# A nanobody against a Bacillaceae adenosylcobinamide kinase

The binder covered a target surface made of an exposed helix, a glycine-rich loop and the edge of a β-sheet near the C-terminus. This patch of adenosylcobinamide kinase offered charged side chains, nonpolar spots and backbone groups free to hydrogen-bond.

Target sequence: MHFILGGAFNGKHEWVKKEYDHLTWYSAYKKDSLPEKLPGDKVIAIEGIERWIREYILENEQIDAVCERFQKRIDTWMEWEQETNGTVVVIGTEVGKGIVPMNEQDRSFRDACGYIYQYLTEKAAIVDQIWYGIPQRLKEELT

Starting nanobody: EVQLVESGGGVVQPGGSLRLSCVASRIDYRLILTAWYRQTPGNQRDWLATIISSGKAWYADSVKGRFTVSRDNAKNTVYLQMNSLRPEDTALYYCRDGISGYWGQGTLVTVSS

Structure prediction before any mutation:
Amino acid sequence: MHFILGGAFNGKHEWVKKEYDHLTWYSAYKKDSLPEKLPGDKVIAIEGIERWIREYILENEQIDAVCERFQKRIDTWMEWEQETNGTVVVIGTEVGKGIVPMNEQDRSFRDACGYIYQYLTEKAAIVDQIWYGIPQRLKEELT
Amino acid sequence: EVQLVESGGGVVQPGGSLRLSCVASRIDYRLILTAWYRQTPGNQRDWLATIISSGKAWYADSVKGRFTVSRDNAKNTVYLQMNSLRPEDTALYYCRDGISGYWGQGTLVTVSS
């Protein structure tokens, strides 16, 4: 698994597109559902994970339940990788840049992203953070 | 607005040790995913280590066994313990928040005899 972070408009999509051949894309920005069963393609890109997190928070789900949902889904994607020898690329946007006081849902959204992003960092073999098209490594683990 | 602040840089002899600290400028900003980098003039920033809130950490091969990243959750502080320092470790050291993408201003480490 490869986890990609970066700010909005920092070139995450284009960088991933150049890094991998023959990608199948799922995008929350295109109103795709959070994927559960992945196709038999070699590389799957899952873009806009922060948008799906926001959607569940706005549906009044408790933050612990949202985090558990995403952790189980991420585990399912990792199982798919082992079964198919494919690669999942997860792409998320940087959050929490402003000074807050925000409403309770915005705080829950920021906190959920923090917990889910650290889970992705723990599970992914490689983590990169894209800054204006330039990758910055955050983790590399060659098992 | 949140900023990261590094401290603990200085001058040390080869074989020596330093401990760097990274804090957020606001007490209400929890460090969850933090990474250390270093930079020499004219070069890109090199990744050194990453730590998450549980204390689990990962290292670049160039520093494994010499550098240890750790955290104190009560103080909301991330540390980089640097041992067996070499002249090639001379650099500006940065911490970065992986959630917001903010960088610190850096702290200078000089290793010279």

All structures and outcomes came from comparing computed models of the complex, not from measurement. Numbering runs sequentially along each chain rather than by an antibody scheme, and all substitutions are in the binder.

## 1. I32V, L33M, S100I

Put simply, I32V, L33M and S100I were predicted to make the binder stick less tightly. In CDR1, Val32 still met target Gly114 and Gln118, and Met33 still met target Thr121. In CDR3, Ile100 lay against target Gly96, as serine had. These unchanged partners did not explain the decline.

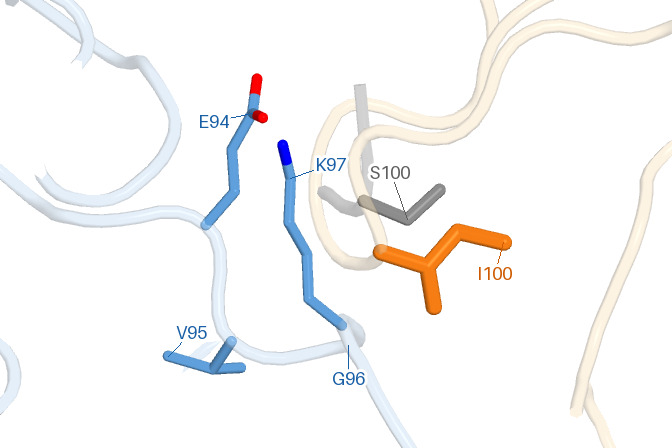
S100I beside target Glu94, Val95, Gly96 and Lys97, with the old side chain gray, the new one orange and the target's residues blue. The close-ups each come from a single predicted structure, whose polar contacts are dashed; the text goes by what most predictions agree on, which may be fewer bonds.

## 2. I52L, W58S

The CDR2 mutant I52L/W58S behaved as a severely compromised binder in the prediction and could not be placed reliably. Ile52 had rested on target Gln118, Thr121 and Glu122, while Trp58 had spanned target Thr121, Glu122 and Lys139 and hydrogen-bonded to Glu141. Losing that broad ring was a plausible cause, though the differently branched leucine may have contributed.

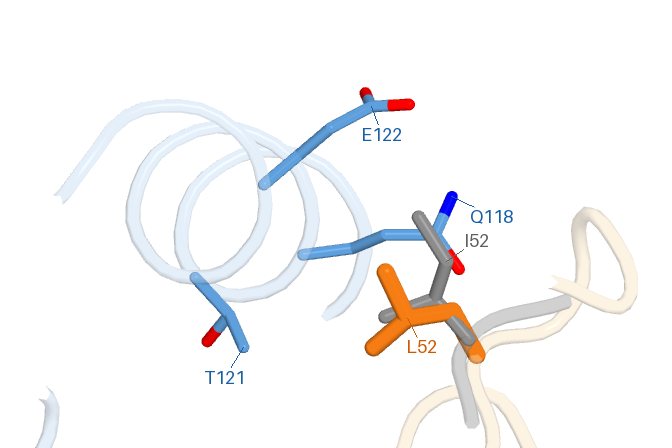
I52L with target Gln118, Thr121 and Glu122.

## 3. G98I, S100F

Introducing G98I and S100F into CDR3 lowered the predicted affinity. Phe100 reached beyond target Gly96 to Val95 and Arg110, and made a backbone hydrogen bond with Lys97. Ile98 touched target Leu138, but glycine's backbone bond to target Gln129 disappeared, as did binder Arg96's contact there. The added nonpolar bulk apparently did not repay these losses.

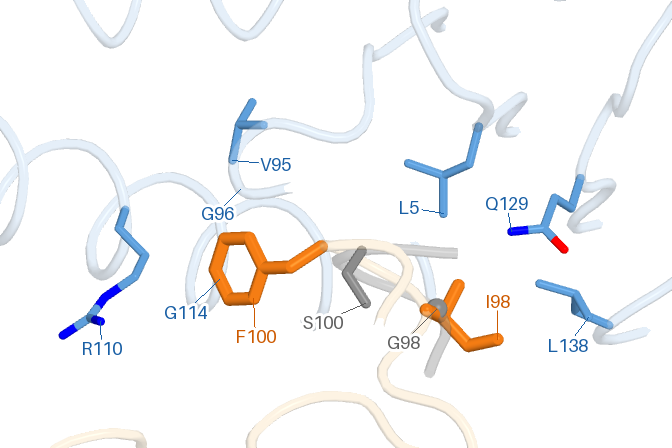
S100F and G98I among target Val95, Gly96, Arg110, Gln129 and Leu138.

## 4. S100L, G101N

With S100L and G101N, computed binding came out weaker than for the best design so far, still the starting nanobody. Leu100 stayed on target Gly96, and Asn101 reached target Gly7, whereas glycine had only grazed target Glu94 and Gln129. Binder Asp28 gained a backbone bond to target Arg110, but binder Ile99 left target Gly114, suggesting that the larger residues shifted CDR3.

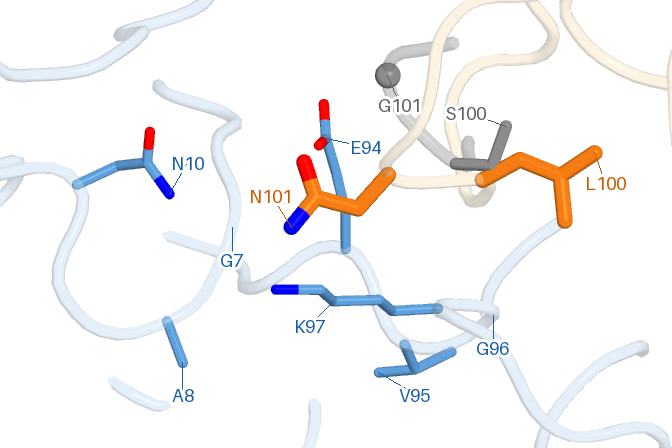
G101N and S100L near target Gly7, Glu94 and Gly96.

## 5. R96G, S100D

In short, the prediction for R96G with S100D was much worse, with no dependable binding orientation. Binder Arg96 had formed a salt bridge with target Glu94 and leaned on Gln129. The mutant removed that positive charge and added a negative one near the same glutamate, a combination likely to be unfavorable.

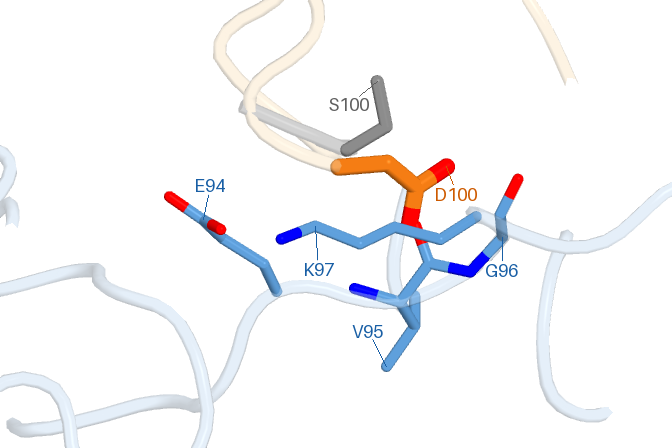
S100D laid onto the earlier design's pose, near target Glu94, Val95, Gly96 and Lys97.

## 6. L33A, S54I

L33A and S54I were predicted to make the binder stick far less tightly, and its position became uncertain. Leu33 had lain against target Thr121, while Ser54 in CDR2 had only brushed target Gln118. Either lost nonpolar surface at 33 or a bulky branch at 54 could have been responsible.

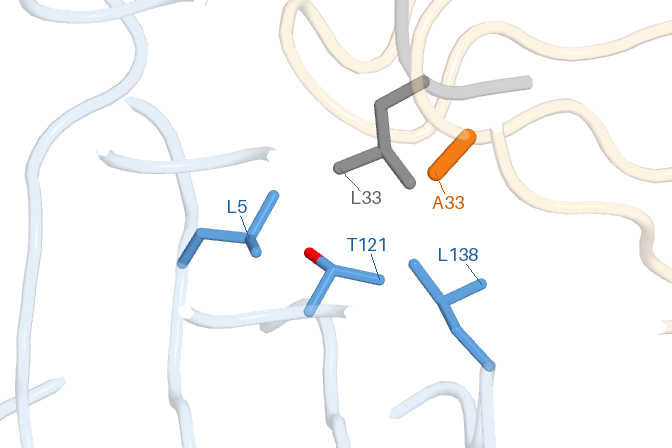
L33A with target Leu5, Thr121 and Leu138.

## 7. S54G, W58K

Mutant S54G/W58K was modelled as a badly weakened binder, without a trustworthy placement. Glycine removed only Ser54's slight contact with target Gln118. Lysine replaced the broad Trp58 ring with a flexible, positive chain near target Lys139, which seemed the likelier problem.

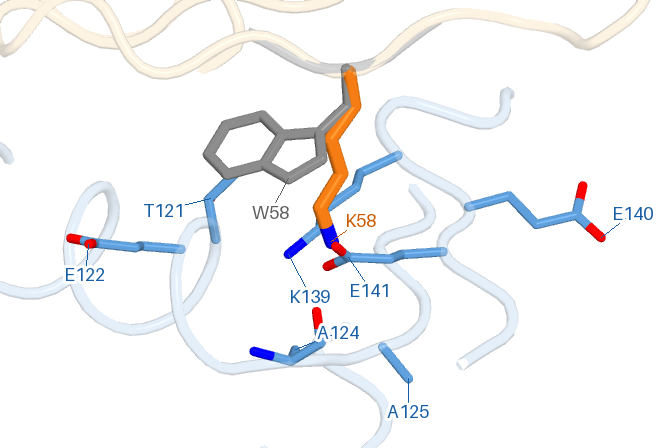
W58K laid onto the earlier design's pose, near target Thr121, Glu122, Lys139 and Glu141.

## 8. A35I, I52V

Introducing A35I and I52V raised the predicted affinity, and this mutant became the best design so far. Ile35 in CDR1 pressed against target Leu138, which alanine had scarcely reached. The smaller Val52 kept target Gln118, Thr121 and Glu122 as partners.

Binder Leu33 left target Thr121, but binder Tyr29 and Ser54 gained hydrogen bonds to target Arg110 and Glu122, respectively, and binder Ile32 met target Tyr115. The binder may have settled better along the helix, though neither substitution could be credited alone.

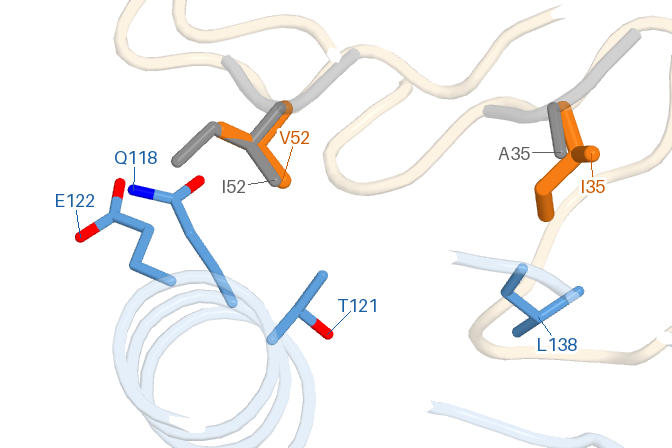
I52V and A35I with target Gln118, Thr121, Glu122 and Leu138.

## 9. V52I, W58Y, S100L

With V52I, W58Y and S100L, modelled binding was weaker than for the best design so far. Ile52 kept valine's partners, while Tyr58 held target Lys139 but lost Thr121 and Glu122. Leu100 made fuller contact than serine with target Val95 and Gly96, including a backbone bond, and reached Arg110. However, the helix contacts just gained by binder Tyr29, Ile32 and Ser54 vanished, which may have outweighed this.

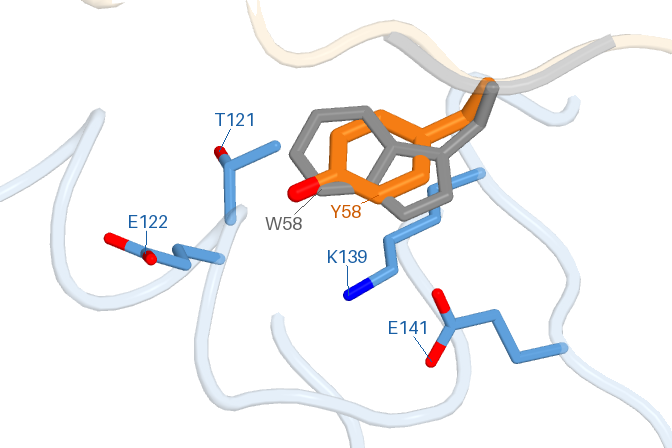
W58Y with target Thr121, Glu122, Lys139 and Glu141.

## 10. R30Q, K56H, W58L

The computed verdict on R30Q, K56H and W58L was much worse, and no convincing complex emerged. Arg30 in CDR1 had been only marginally in touch with target Arg110 and Tyr115. Histidine weakened the positive charge that Lys56 had held against target Glu122, and leucine removed the ring at 58. Those CDR2 changes were the more probable causes.

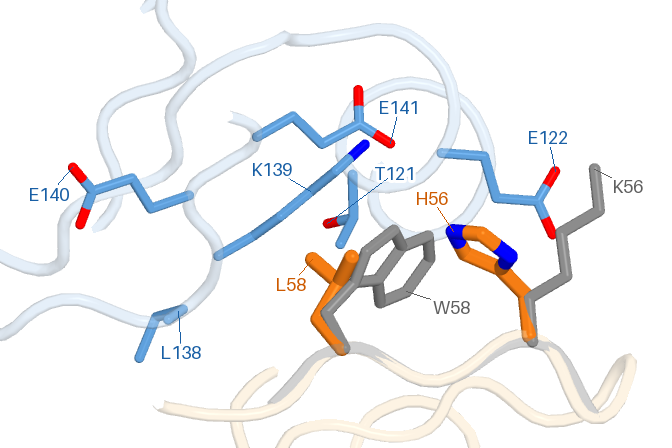
W58L and K56H laid onto the earlier design's pose, near target Thr121, Glu122 and Lys139.

## 11. I35L, T50S

Put simply, I35L and T50S were expected to loosen binding greatly. Leu35 still touched target Leu138. In CDR2, Thr50 had both rested on that leucine and hydrogen-bonded to its backbone, but Ser50 hardly reached it. Binder Val52 also lost target Thr121. Threonine's methyl group may have held its hydroxyl in place, although the change at 35 could have contributed.

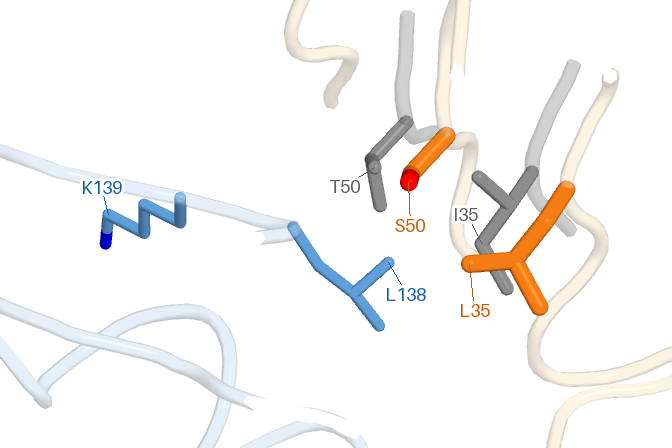
I35L and T50S beside target Leu138 and Lys139.

## 12. S54P, R96G

Mutant S54P/R96G behaved in the model much like the best design so far and was not carried forward. Pro54 traded a hydrogen bond to target Glu122 for contact with Gln118. Binder Gly96 gave up arginine's salt bridge to target Glu94 and hydrogen bonds to Gln129 and Gln136.

New contacts from binder Leu33 to target Thr121 and binder Tyr37 to target Leu138 may have compensated. The salt bridge appeared dispensable here, casting more suspicion on S100D in mutant 5.

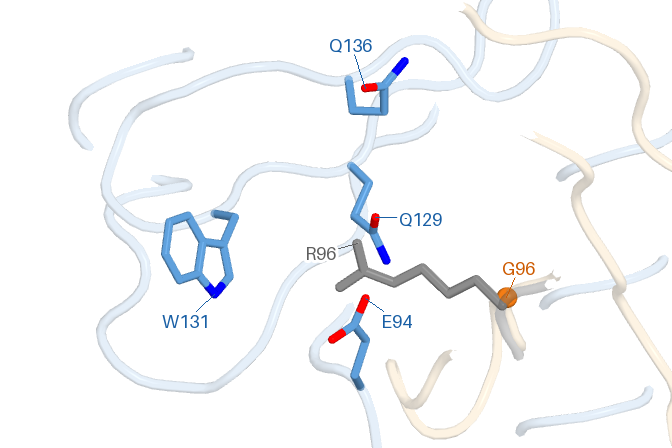
R96G with target Glu94, Gln129, Trp131 and Gln136.

## 13. I32A, Y102D

Introducing I32A and Y102D left the predicted affinity about the same, so neither was kept. Ala32 retained target Gly114 but lost Tyr115 and Gln118. In CDR3, Asp102 only skimmed target Lys97, whereas tyrosine had lain along target Lys97 and Gly98 and bonded to the latter's backbone. The contacts did not explain why these losses cost so little.

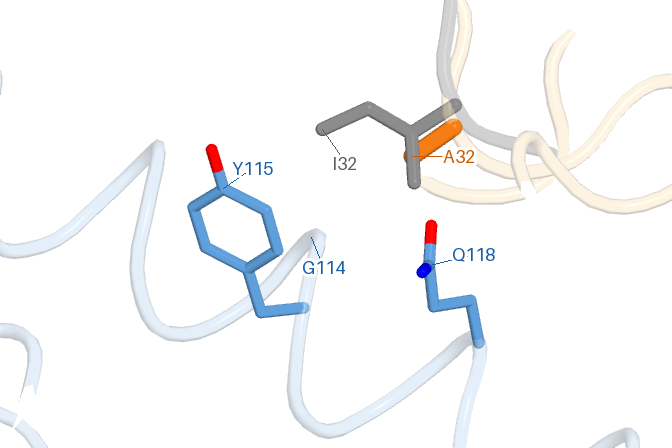
I32A with target Gly114, Tyr115 and Gln118.

## 14. Y29G, G101L, Y102G

With Y29G, G101L and Y102G, predicted binding came out far weaker. The new glycines lost the tyrosines' hold on target Arg110 and on target Lys97 and Gly98, while Leu101 pushed against target Gly7, Glu94 and Gly96. Binder Val52, Lys56 and Trp58 also lost helix contacts, suggesting that the disturbance spread across the interface.

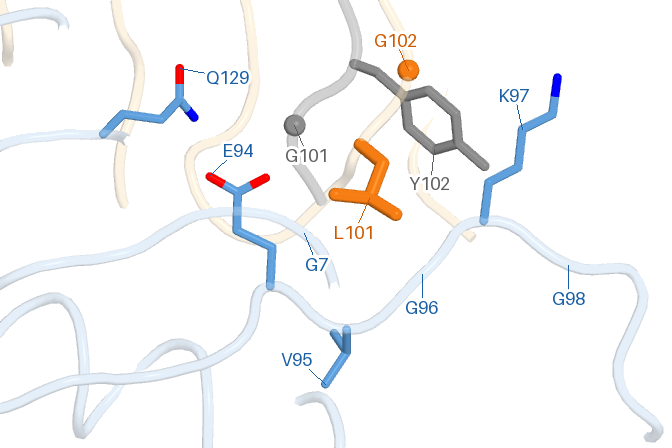
G101L and Y102G near target Gly7, Glu94, Gly96, Lys97 and Gly98.

## 15. I32Y, S53Y

In a word, the prediction for I32Y with S53Y was better, making this the best design so far. Tyr32 kept target Gly114 and Tyr115 and, in place of Gln118, reached Asp111 with a hydrogen bond. Target Gly114, having no side chain, plausibly left room for the ring.

In CDR2, Tyr53 kept the backbone bond to target Gln118 but lost serine's side-chain bond, while binder Ser54 added a backbone bond there. The two tyrosines were not tested separately.

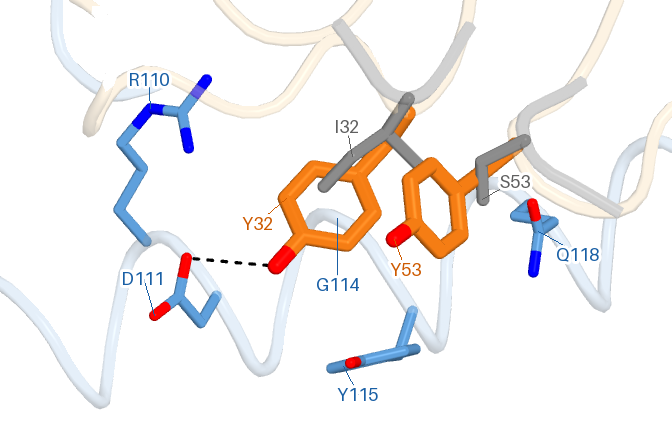
I32Y and S53Y with target Asp111, Gly114, Tyr115 and Gln118.

## 16. I35A, W58Y, Y102R

I35A, W58Y and Y102R were predicted to make the binder stick more tightly, and all were carried forward. Ala35 still met target Leu138, and Tyr58 again kept target Lys139 without Thr121 or Glu122. Arg102 only grazed target Gly98, but the tyrosine it replaced no longer had a steady contact.

Binder Leu33, Trp47 and Trp103 gained target Leu138, Glu140 and Trp131, respectively, while binder Thr50 eased off target Leu138 and binder Arg96 lost its bond to target Gln129. Closer seating on the sheet may have helped. Since W58Y also appeared in mutant 9, its own effect remained unclear.

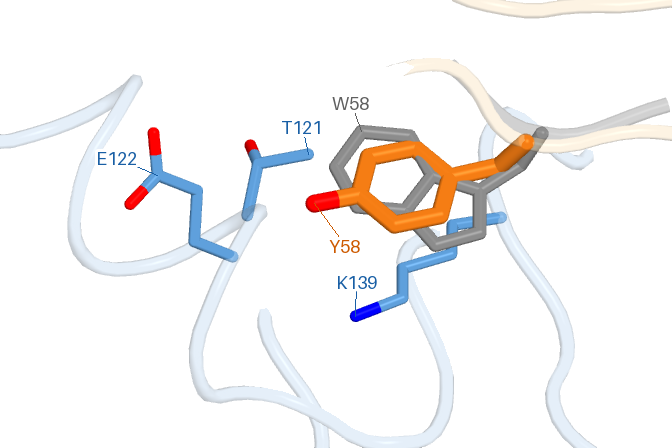
W58Y with target Thr121, Glu122 and Lys139.

## 17. Y58L, S100R, G101D

Mutant Y58L/S100R/G101D was computed to be a greatly impaired binder with no reliable placement, and was dropped. Leucine removed the ring lying on target Lys139. Arg100 put a positive charge where serine had touched target Lys97, and Asp101 put a negative one near target Glu94. Lost packing and charge repulsion were both plausible causes.

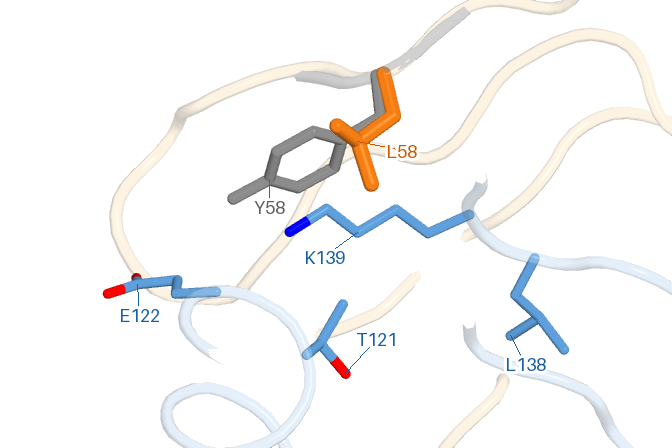
Y58L laid onto the earlier design's pose, near target Thr121, Glu122, Leu138 and Lys139.

## The final design and what the target wants

Mutant 16 was the best overall, with a confidently modelled interface and far better predicted binding than the start. It carried I32Y, I52V, S53Y, W58Y and Y102R, with position 35 back to alanine.

Final nanobody: EVQLVESGGGVVQPGGSLRLSCVASRIDYRLYLTAWYRQTPGNQRDWLATIVYSGKAYYADSVKGRFTVSRDNAKNTVYLQMNSLRPEDTALYYCRDGISGRWGQGTLVTVSS

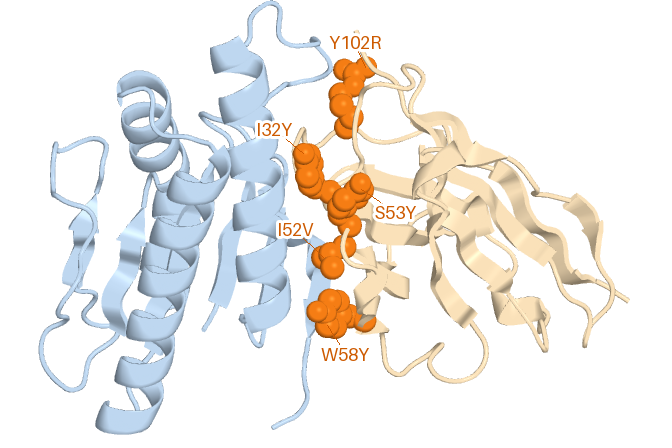
The whole final complex, with the target pale blue, the binder pale orange and side chains that differ from the start as orange spheres.

Along the target helix, the predictions favored binder Tyr32 reaching target Asp111, a compact Val52 against target Gln118, Thr121 and Glu122, and backbone bonds from binder positions 53 and 54 to target Gln118. At the sheet edge, they favored binder Thr50 bonding to the backbone of target Leu138, with nonpolar residues at binder positions 33 and 35 beside it. Framework Tyr37 and Trp47 also bonded to this edge but were never varied. Binder position 58 appeared to need an aromatic ring over target Lys139, since every mutant with serine, lysine or leucine there fared far worse.

In CDR3, the predictions favored keeping binder Gly98, Ser100 and Gly101 small, around an Ile99 whose backbone paired with target Val95. Binder positions 96 and 102 were more forgiving. These preferences were inferred from combined substitutions, but they argued for avoiding a nonaromatic residue at 58, serine at 50, and bulk or charge at 100 and 101, even where a larger side chain added contacts.